Biochemist: The target is a PQQ enzyme-like repeat protein from Sulfurisoma sediminicola: MFMFLLLDTRTGQITQVQWNIETEKRFTEPLNLKPLVADGKPGRFTLYPTQNVYTFILLDQVSGNSWQVQWGKNPLITPIN

The starting antibody Fv, numbered sequentially along each chain, is: VH: QVQLVQSGAEVKKPGSSVKVSCKASGGSSSLYTVSWVRQAPGQGLEWMGWIITFFGITNYAQKFQGRVIITADESSNTAYMELNSLKSEDTAVYYCAKPGDDDDDYLWPEDYLRLGIWGQGTMVTVSS VL: DIVLTQTPLSLPVSLGDQASISCRSSQSIVDPNLKESLHWYLQKPGQSPKLLIYKISDRFSGVPDRFSGSGSGTDFTLKISRVEAEDLGVYFCSQADPQLRLTFGAGTKLELK

The predicted pose of the binder on its target:
């Protein structure tokens, strides 16, 4: 089993993806349902890893806003500022 | 019914290197994740590192960082652990271990760190 | 790094006794994804370790129901309700940290009086 985060760099939307050689064990789950911005361009948002494998920092490179992104069993996206 | 079969015992001199193999057999399952754990005579278990075999991604215990190299060959369903710059303190039985073949319990990355299947162990003796 | 402290280091018993083995972690892992990463293994003399209990309390396939695990935070316990001869050996706990690195406790030897 392999876990990935897919980021739409235009909108800041993140999906957690479980990949497996066995197709029936694959699934996807969105972490945020709404775009963070209405008129984003490709490359506006970036994910950065942290020391915790379940935690990333999402950065909006235009506004400077950032969020703590927790994926996994109980996903949560929380503004840092 | 998956078994992990390791290479045979080795006697090494200080300063040399050893490479232990771990082959999955007795089933069709991939290795997925393999951990290496050692046990010095009369002592406890010491985790050395793991590899995600499909991606070749490794994670090493801090103590072994820079001395251990864990690799895998997907075509032969075999993992390897190489330990360099051997010292007498490296005399130990070296185990490979993987997650068990339980079906739906392996949903999250940390689930792959419960070691349900163990190799028979490989004794490595380092003596001058 | 996480340090797992097991007590006692040696536990003499008679067959039929109840046995209790403690594992204390130096860190309370409160991350919802990692707080259940504590596992128990048994190593019988001359054998490889075998998984007994995973996720604190779940028995691995083929493990008798006389084995039970419990705990939370930093304090975890393995209990054997009636010790049998096949239960003798060394018990190890393990835990994963937020970087998915494993640590083992030093072991508790369950042996006959």
């Amino acid at each position: 089993m392999f876990m990935f985060l897919l980021l739409d760099t235009r909108t800041g939307q993140i999906t957690q993806v479980q990949w497996n050689i066995e197709t029936e064990k694959r699934f996807t789950e969105p972490l945020n349902l709404k775009p963070l911005v209405a008129d984003g361009k490709p490359g506006r948002f970036t994910l950065y890893p942290t020391q915790n494998v379940y935690t990333f920092i999402l950065l909006d490179q235009v506004s400077g806003n950032s969020w703590q992104v927790q994926w996994g069993k109980n996903p949560l996206i929380t503004p840092i500022n | 019914q998956v078994q992990l079969v390791q290479s045979g015992a080795e006697v090494k001199k200080p300063g040399s290197s050893v490479k232990v193999s771990c082959k999955a057999s007795g089933g069709s399952s991939s290795l997925y994740t393999v951990s290496w754990v050692r046990q010095a005579p009369g002592q406890g278990l010491e985790w050395m590192g793991w590899i995600i075999t499909f991606f070749g991604i490794t994670n090493y215990a801090q103590k072994f960082q820079g001395r251990v190299i864990i690799t895998a060959d997907e075509s032969s369903n075999t993992a390897y652990m190489e330990l360099n710059s051997l010292k007498s303190e490296d005399t130990a039985v070296y185990y490979c271990a993987k997650p068990g073949d339980d079906d739906d319990d392996y949903l999250w990355p940390e689930d792959y760190l419960r070691l349900g299947i163990w190799g028979q162990g490989t004794m490595v003796t380092v003596s001058s | 790094d996480i340090v797992l402290t097991q007590t006692p280091l040696s536990l003499p018993v008679s067959l039929g006794d109840q046995a209790s083995i403690s594992c204390r972690s130096s860190q309370s892992i409160v991350d919802p994804n990692l707080k259940e990463s504590l596992h128990w293994y048994l190593q019988k003399p001359g054998q490889s370790p075998k998984l007994l209990i995973y996720k604190i309390s779940d028995r691995f396939s083929g493990v008798p129901d006389r084995f039970s695990g419990s705990g939370s935070g930093t304090d975890f316990t393995l209990k054997i309700s009636r010790v049998e001869a096949e239960d003798l050996g060394v018990y190890f706990c393990s835990q994963a940290d937020p970087q998915l690195r494993l640590t083992f406790g030093a072991g508790t030897k369950l042996e006959l009086k």

All structures and mutation effects here are computed predictions, not measurements.

Do heavy-chain L107F and light-chain E36L leave the target bound more firmly?

Structural biologist: No, about as firmly in the prediction, so the starting design stays the running best. Heavy-chain Leu107 only grazes the target's Met1 and Gln18. Phenylalanine rests against both and adds a backbone hydrogen bond to Gln18, without evident benefit. Neither residue at light-chain 36 makes steady target contact.

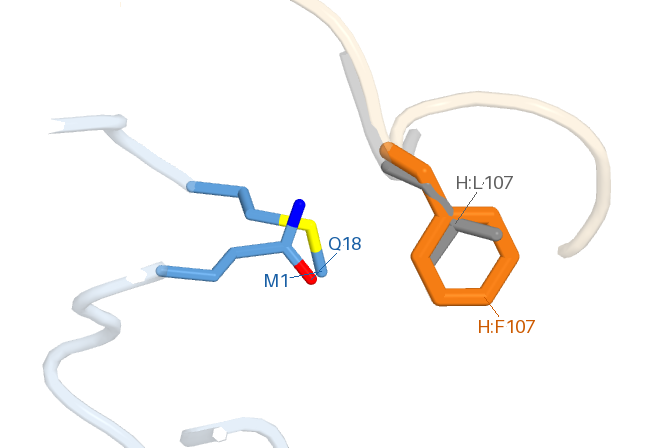
Heavy-chain L107F beside Met1 and Gln18, with the old side chain gray, the new one orange and target residues blue. The close-ups each come from a single predicted structure, whose polar contacts are dashed; the text counts only contacts that most of the models share.

Biochemist: What would you expect from heavy-chain W108I with light-chain Q99Y?

Structural biologist: Binding is predicted to weaken, so we leave them out. Heavy-chain Trp108 lies against the target's Met3, Gly72 and Lys73, and light-chain Gln99 against its Gln51. The variant has no reliable pose. Isoleucine may not replace the broad indole ring, but either mutation could be responsible.

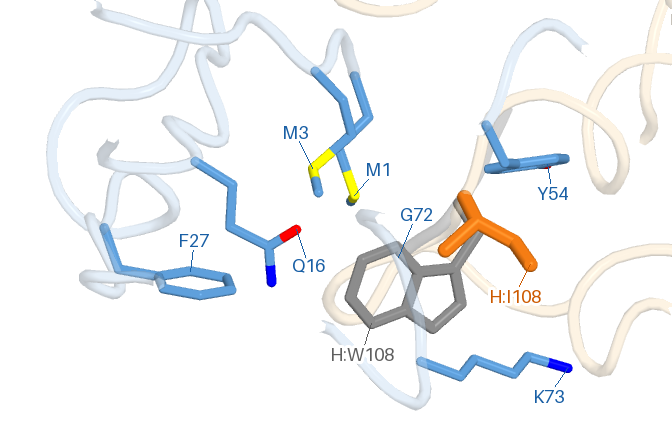
Heavy-chain W108I near target Met3, Gly72 and Lys73.

Biochemist: Would you keep or drop heavy-chain Y32E with Y106R?

Structural biologist: Keep them; predicted binding improves, making this the running best. In CDR-H3, Tyr106 hardly reaches the target's Met1, whereas arginine lies against target Phe27 and forms a salt bridge with Glu29. Its long, positively charged side chain suits an aromatic ring beside an acid. In CDR-H1, position 32 trades contact with target Ile21 for a hydrogen bond to the Met1 backbone. Either mutation, or both, could supply the gain.

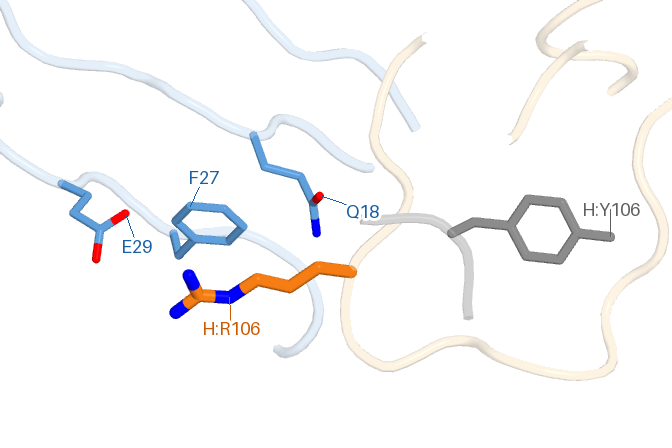
Heavy-chain Y106R near target Phe27 and Glu29, with the old binder laid onto the new pose.

Biochemist: Does heavy-chain F54W hold the target more firmly than the running best?

Structural biologist: No, the modelled hold is similar, and the running best stands. In CDR-H2, Phe54 touches the target's Phe2, and tryptophan also reaches Trp19 and Ile21. Heavy-chain Pro109 loses target Met3, however, which may offset the larger ring's contacts.

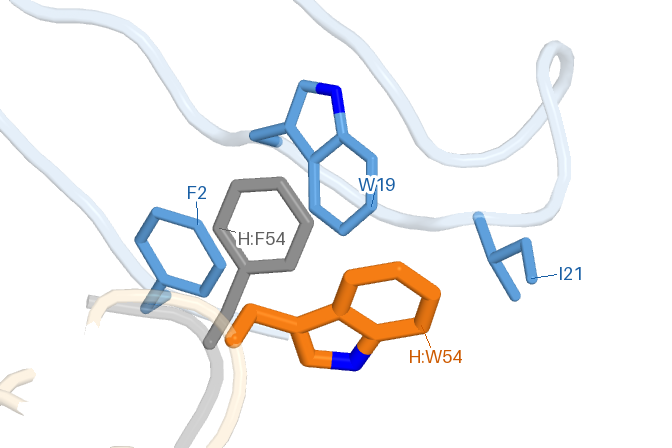
Heavy-chain F54W among target Phe2, Trp19 and Ile21.

Biochemist: How should light-chain N33F with Q99T affect binding?

Structural biologist: They are expected to weaken it, so neither stays. In CDR-L1, Asn33 touches the target's Tyr54 and hydrogen-bonds to its Lys73 backbone. Phenylalanine spreads over target Tyr54, Trp71, Gly72 and Lys73 but cannot make that bond. Threonine at light-chain 99 also loosens contact with target Gln51, so the cause is unresolved.

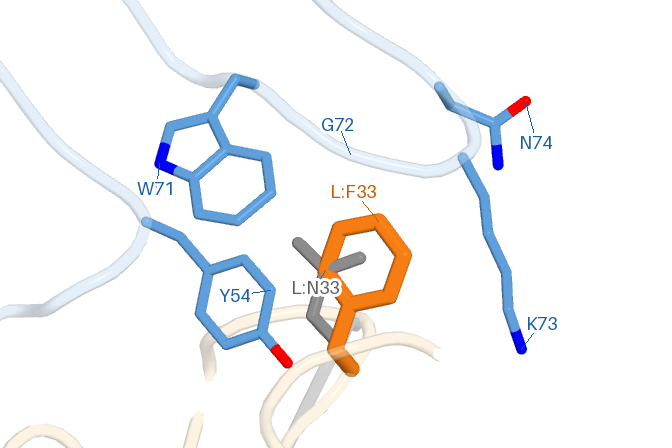
Light-chain N33F beside target Tyr54, Trp71, Gly72 and Lys73.

Biochemist: Is light-chain Q99R worth keeping?

Structural biologist: Either way; predicted binding hardly shifts, and glutamine stays. Arginine preserves this CDR-L3 contact with the target's Gln51 and adds a hydrogen bond to it. That bond may merely replace one with water.

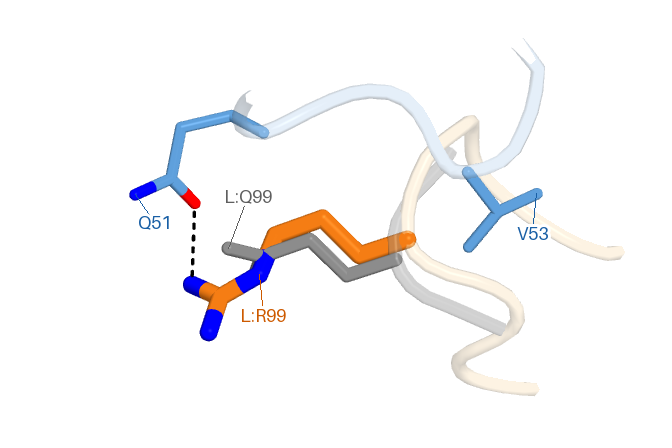
Light-chain Q99R near target Gln51 and Val53.

Biochemist: Is the target held more firmly with heavy-chain D104W and light-chain L100K?

Structural biologist: No, far less firmly by prediction, so both go. Heavy-chain Asp104 only skims the target's Met1, while light-chain Leu100 sits against its Val53. The variant's pose is uncertain. Putting a charge against valine could be costly, though the bulky tryptophan may also interfere.

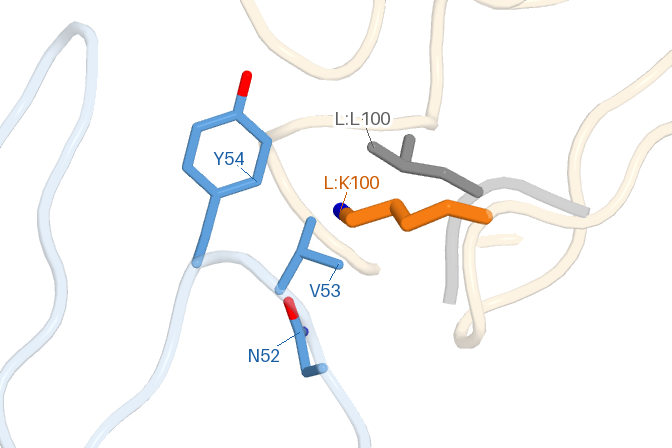
Light-chain L100K near target Asn52, Val53 and Tyr54, with the variant laid onto the earlier design's pose.

Biochemist: What do you expect heavy-chain Y112N to do?

Structural biologist: It is predicted to strengthen binding, and it joins the running best. Tyr112 in CDR-H3 hydrogen-bonds to the backbone of the target's Met1 and Phe2; asparagine keeps only the Met1 bond. The contacts don't explain the gain, though a smaller polar residue might fit this chain end more easily.

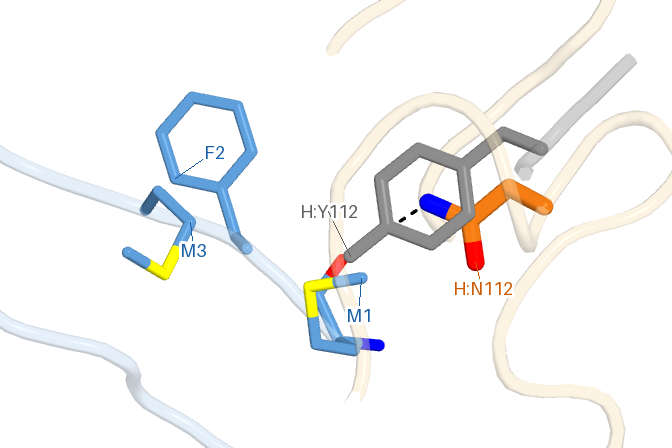
Heavy-chain Y112N beside target Met1, Phe2 and Met3.

Biochemist: Keep or drop heavy-chain P109M?

Structural biologist: Keep it; computed binding improves, giving a new running best. Pro109 touches the target's Met3, Tyr54 and Trp71. Methionine contacts Phe2 and Met3 and makes a backbone hydrogen bond to Tyr54. Replacing proline frees a backbone NH and supplies a flexible hydrophobic side chain, and either could help.

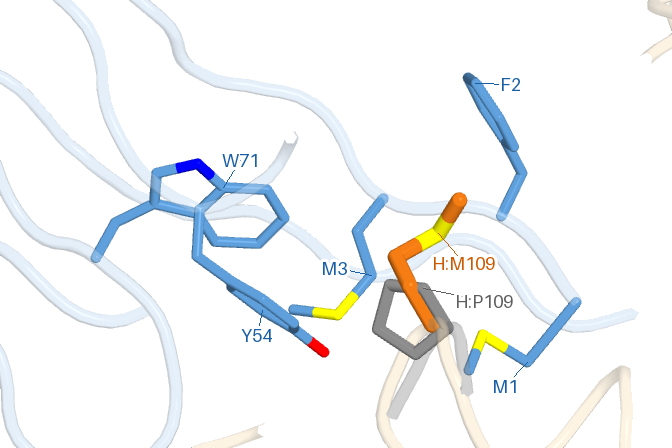
Heavy-chain P109M among target Phe2, Met3, Tyr54 and Trp71.

Biochemist: Do heavy-chain F54L and L107N tighten the hold?

Structural biologist: No, it is predicted to be far looser, so we discard them. Phe54 now rests on the target's Trp19; leucine touches Phe2 instead, and heavy-chain Phe55 loses Trp19 too. Asparagine at 107 preserves leucine's contact with target Met1 and backbone bond to Gln18. That points toward disturbed aromatic packing, without isolating it.

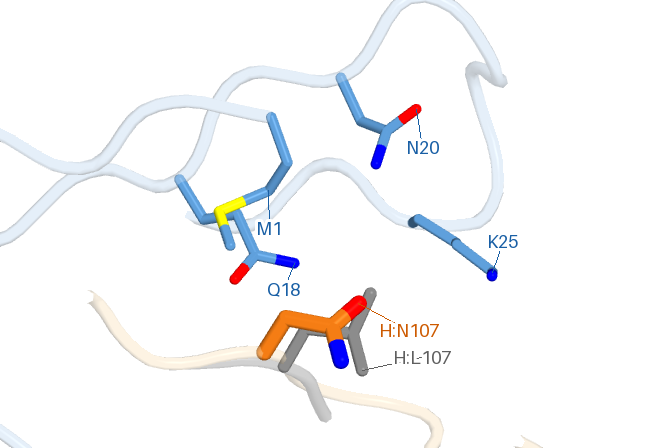
Heavy-chain L107N near target Met1 and Gln18.

Biochemist: What is the likely effect of heavy-chain R106F with light-chain N33D?

Structural biologist: Predicted binding is much weaker, with no dependable pose, so neither is adopted. Phenylalanine cannot form Arg106's salt bridge to the target's Glu29. Light-chain Asn33 hydrogen-bonds to the backbone of target Trp71 and Lys73, and aspartate lacks its donor group. Either loss could matter.

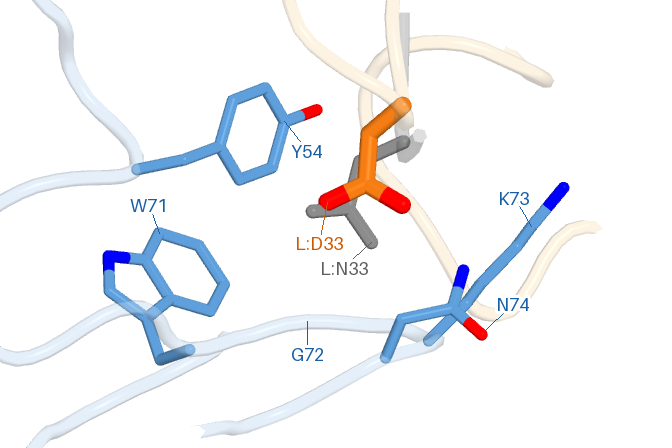
Light-chain N33D beside target Tyr54, Trp71 and Lys73.

Biochemist: Would you keep heavy-chain F54D?

Structural biologist: Drop it; predicted binding suffers greatly. Aspartate gives up the target's Trp19 and only brushes Met1. Heavy-chain Arg106 also loses target Phe27 and Glu29, and Leu107 its bond to Gln18. A small acid in this hydrophobic patch apparently unsettles the wider interface.

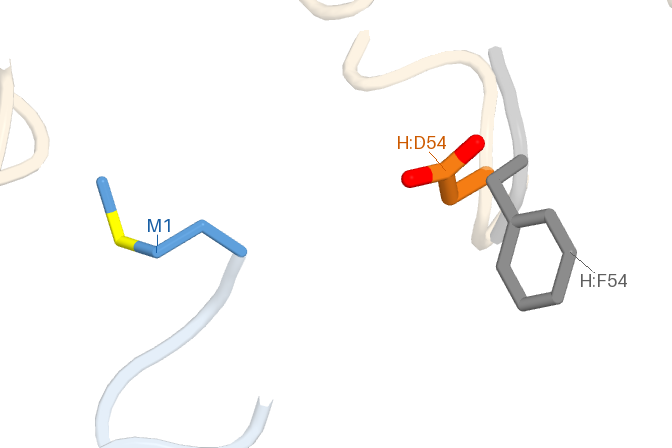
Heavy-chain F54D near target Met1, with the old binder laid onto the new pose.

Biochemist: Do heavy-chain L107F and M109P give a firmer hold than the running best?

Structural biologist: No, a weaker one in the model, so they go. Proline regains the target's Trp71 but loses Phe2 and the backbone bond to Tyr54. Phenylalanine keeps target Met1 but not the bond to Gln18. Since P109M helped alone, its reversal is the likelier cause.

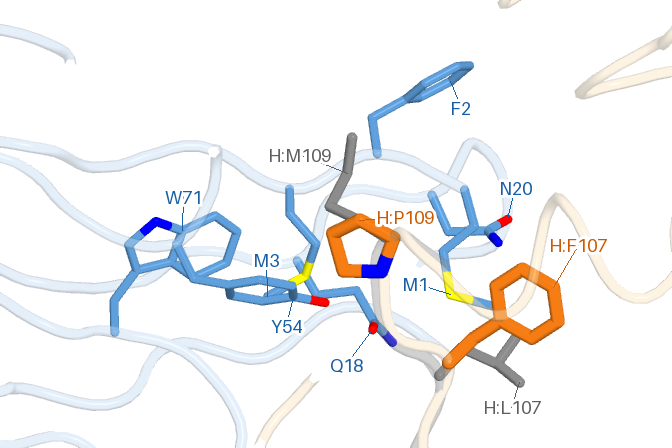
Heavy-chain M109P and L107F near target Met1, Phe2, Gln18 and Tyr54.

Biochemist: What would heavy-chain F54Y with R106P do?

Structural biologist: They are expected to weaken binding greatly, leaving the running best unchanged. Tyrosine keeps the contact with the target's Trp19. Proline abandons target Phe27 and Glu29, scarcely reaches Met1, and may distort the loop. I suspect R106P, though this step cannot clear the added hydroxyl.

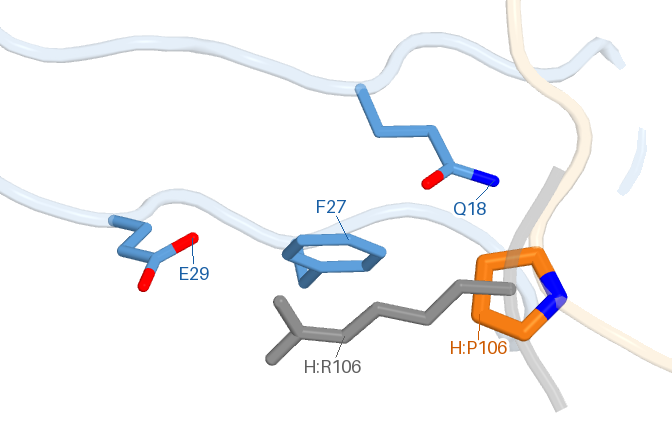
Heavy-chain R106P near target Phe27 and Glu29.

Biochemist: Should we keep heavy-chain F54V with light-chain N33L?

Structural biologist: Drop them; predicted binding falls sharply, and the pose is unreliable. Valine removes the ring that meets the target's Trp19, and leucine removes the amide that bonds to its Trp71 and Lys73 backbone. This step cannot separate the two.

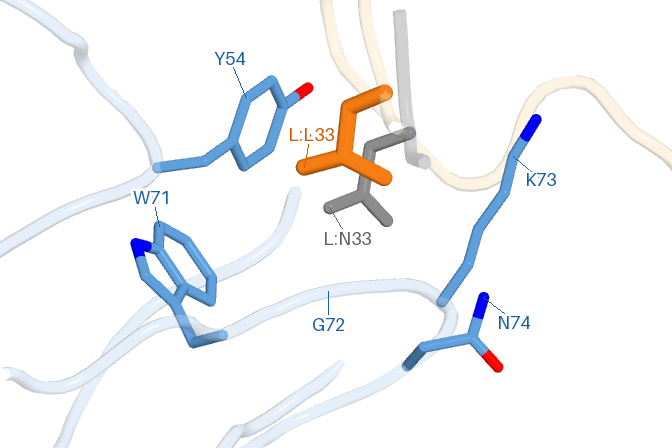
Light-chain N33L near target Trp71 and Lys73.

Biochemist: Does light-chain N33L alone bind more firmly than the running best?

Structural biologist: No, far less firmly in the prediction, again without a trustworthy pose, so asparagine stays. This mutation suffices for a large loss. Leucine is similar in size, which suggests that the hydrogen bonds to the target's backbone matter more than filling space. The phenylalanine and aspartate variants fit that reading.

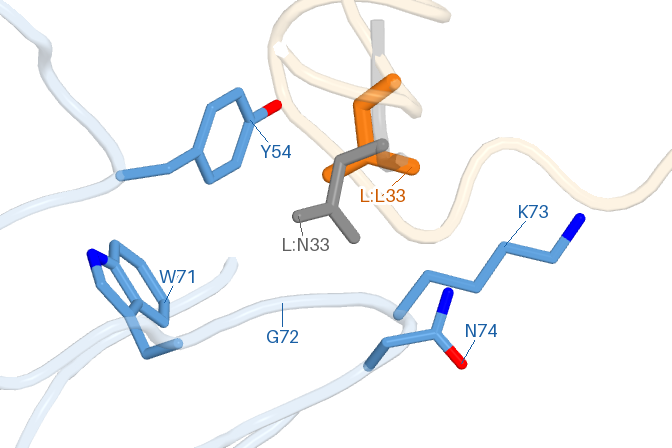
Light-chain N33L beside target Tyr54, Trp71, Gly72 and Lys73.

Biochemist: What would you expect of heavy-chain S30N with M109I?

Structural biologist: Binding is predicted to strengthen, so both enter the running best. Ser30 in CDR-H1 just grazes the target's Ile21, and asparagine settles against it. Isoleucine at 109 keeps target Phe2 and gains Trp71, while losing Met3 and the backbone bond to Tyr54, so that bond seems dispensable. Closer packing may explain the gain, but neither mutation is isolated.

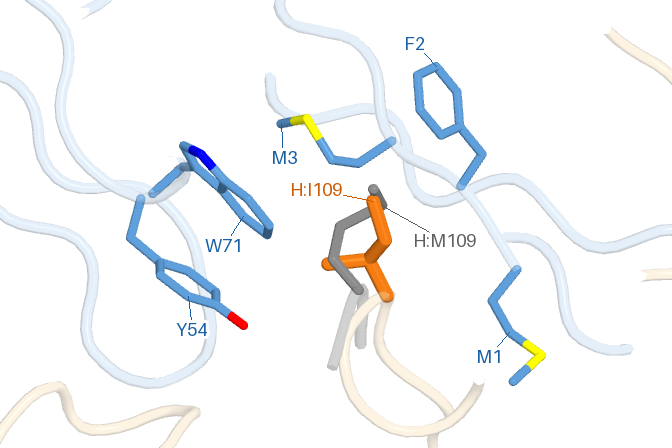
Heavy-chain M109I among target Phe2, Met3, Tyr54 and Trp71.

Biochemist: Which design comes out best overall?

Structural biologist: That one, carrying heavy-chain S30N, Y32E, Y106R, M109I and Y112N. It has a confident modelled interface and far better predicted binding than the start: VH: QVQLVQSGAEVKKPGSSVKVSCKASGGSSNLETVSWVRQAPGQGLEWMGWIITFFGITNYAQKFQGRVIITADESSNTAYMELNSLKSEDTAVYYCAKPGDDDDDRLWIEDNLRLGIWGQGTMVTVSS VL: DIVLTQTPLSLPVSLGDQASISCRSSQSIVDPNLKESLHWYLQKPGQSPKLLIYKISDRFSGVPDRFSGSGSGTDFTLKISRVEAEDLGVYFCSQADPQLRLTFGAGTKLELK

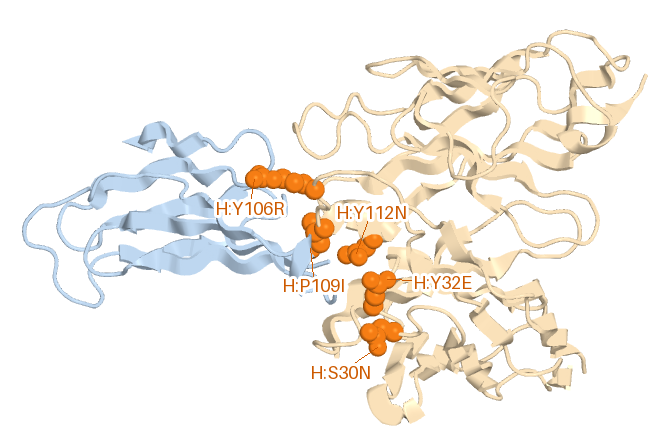
The whole final complex, with the target pale blue, the binder pale orange and side chains that differ from the start as orange spheres.

Biochemist: So what does this target want from a binder?

Structural biologist: The predictions favor aromatic rings at heavy-chain 54 and 55 against the target's hydrophobic Phe2, Phe4 and Trp19 patch. In CDR-H3, they favor Arg106 reaching target Phe27 and Glu29, a hydrophobic methionine or isoleucine at 109 beside Phe2, and a small polar Asn112 at the Met1 backbone. The best design also retains heavy-chain Trp108 across target Gln18, Phe27, Gly72 and Lys73.

In the light chain, they favor Asn33 bonding to the target's Lys73 backbone and hydrophobic Leu100 against its Val53 and Tyr54. Support for heavy-chain Arg106 and Trp108 and light-chain Leu100 comes only from paired mutations.

The predictions argue against an acid at heavy-chain 54, proline at heavy-chain 109, and losing the amide at light-chain 33. Extra contacts alone, as with heavy-chain F54W or light-chain Q99R, bring no predicted gain.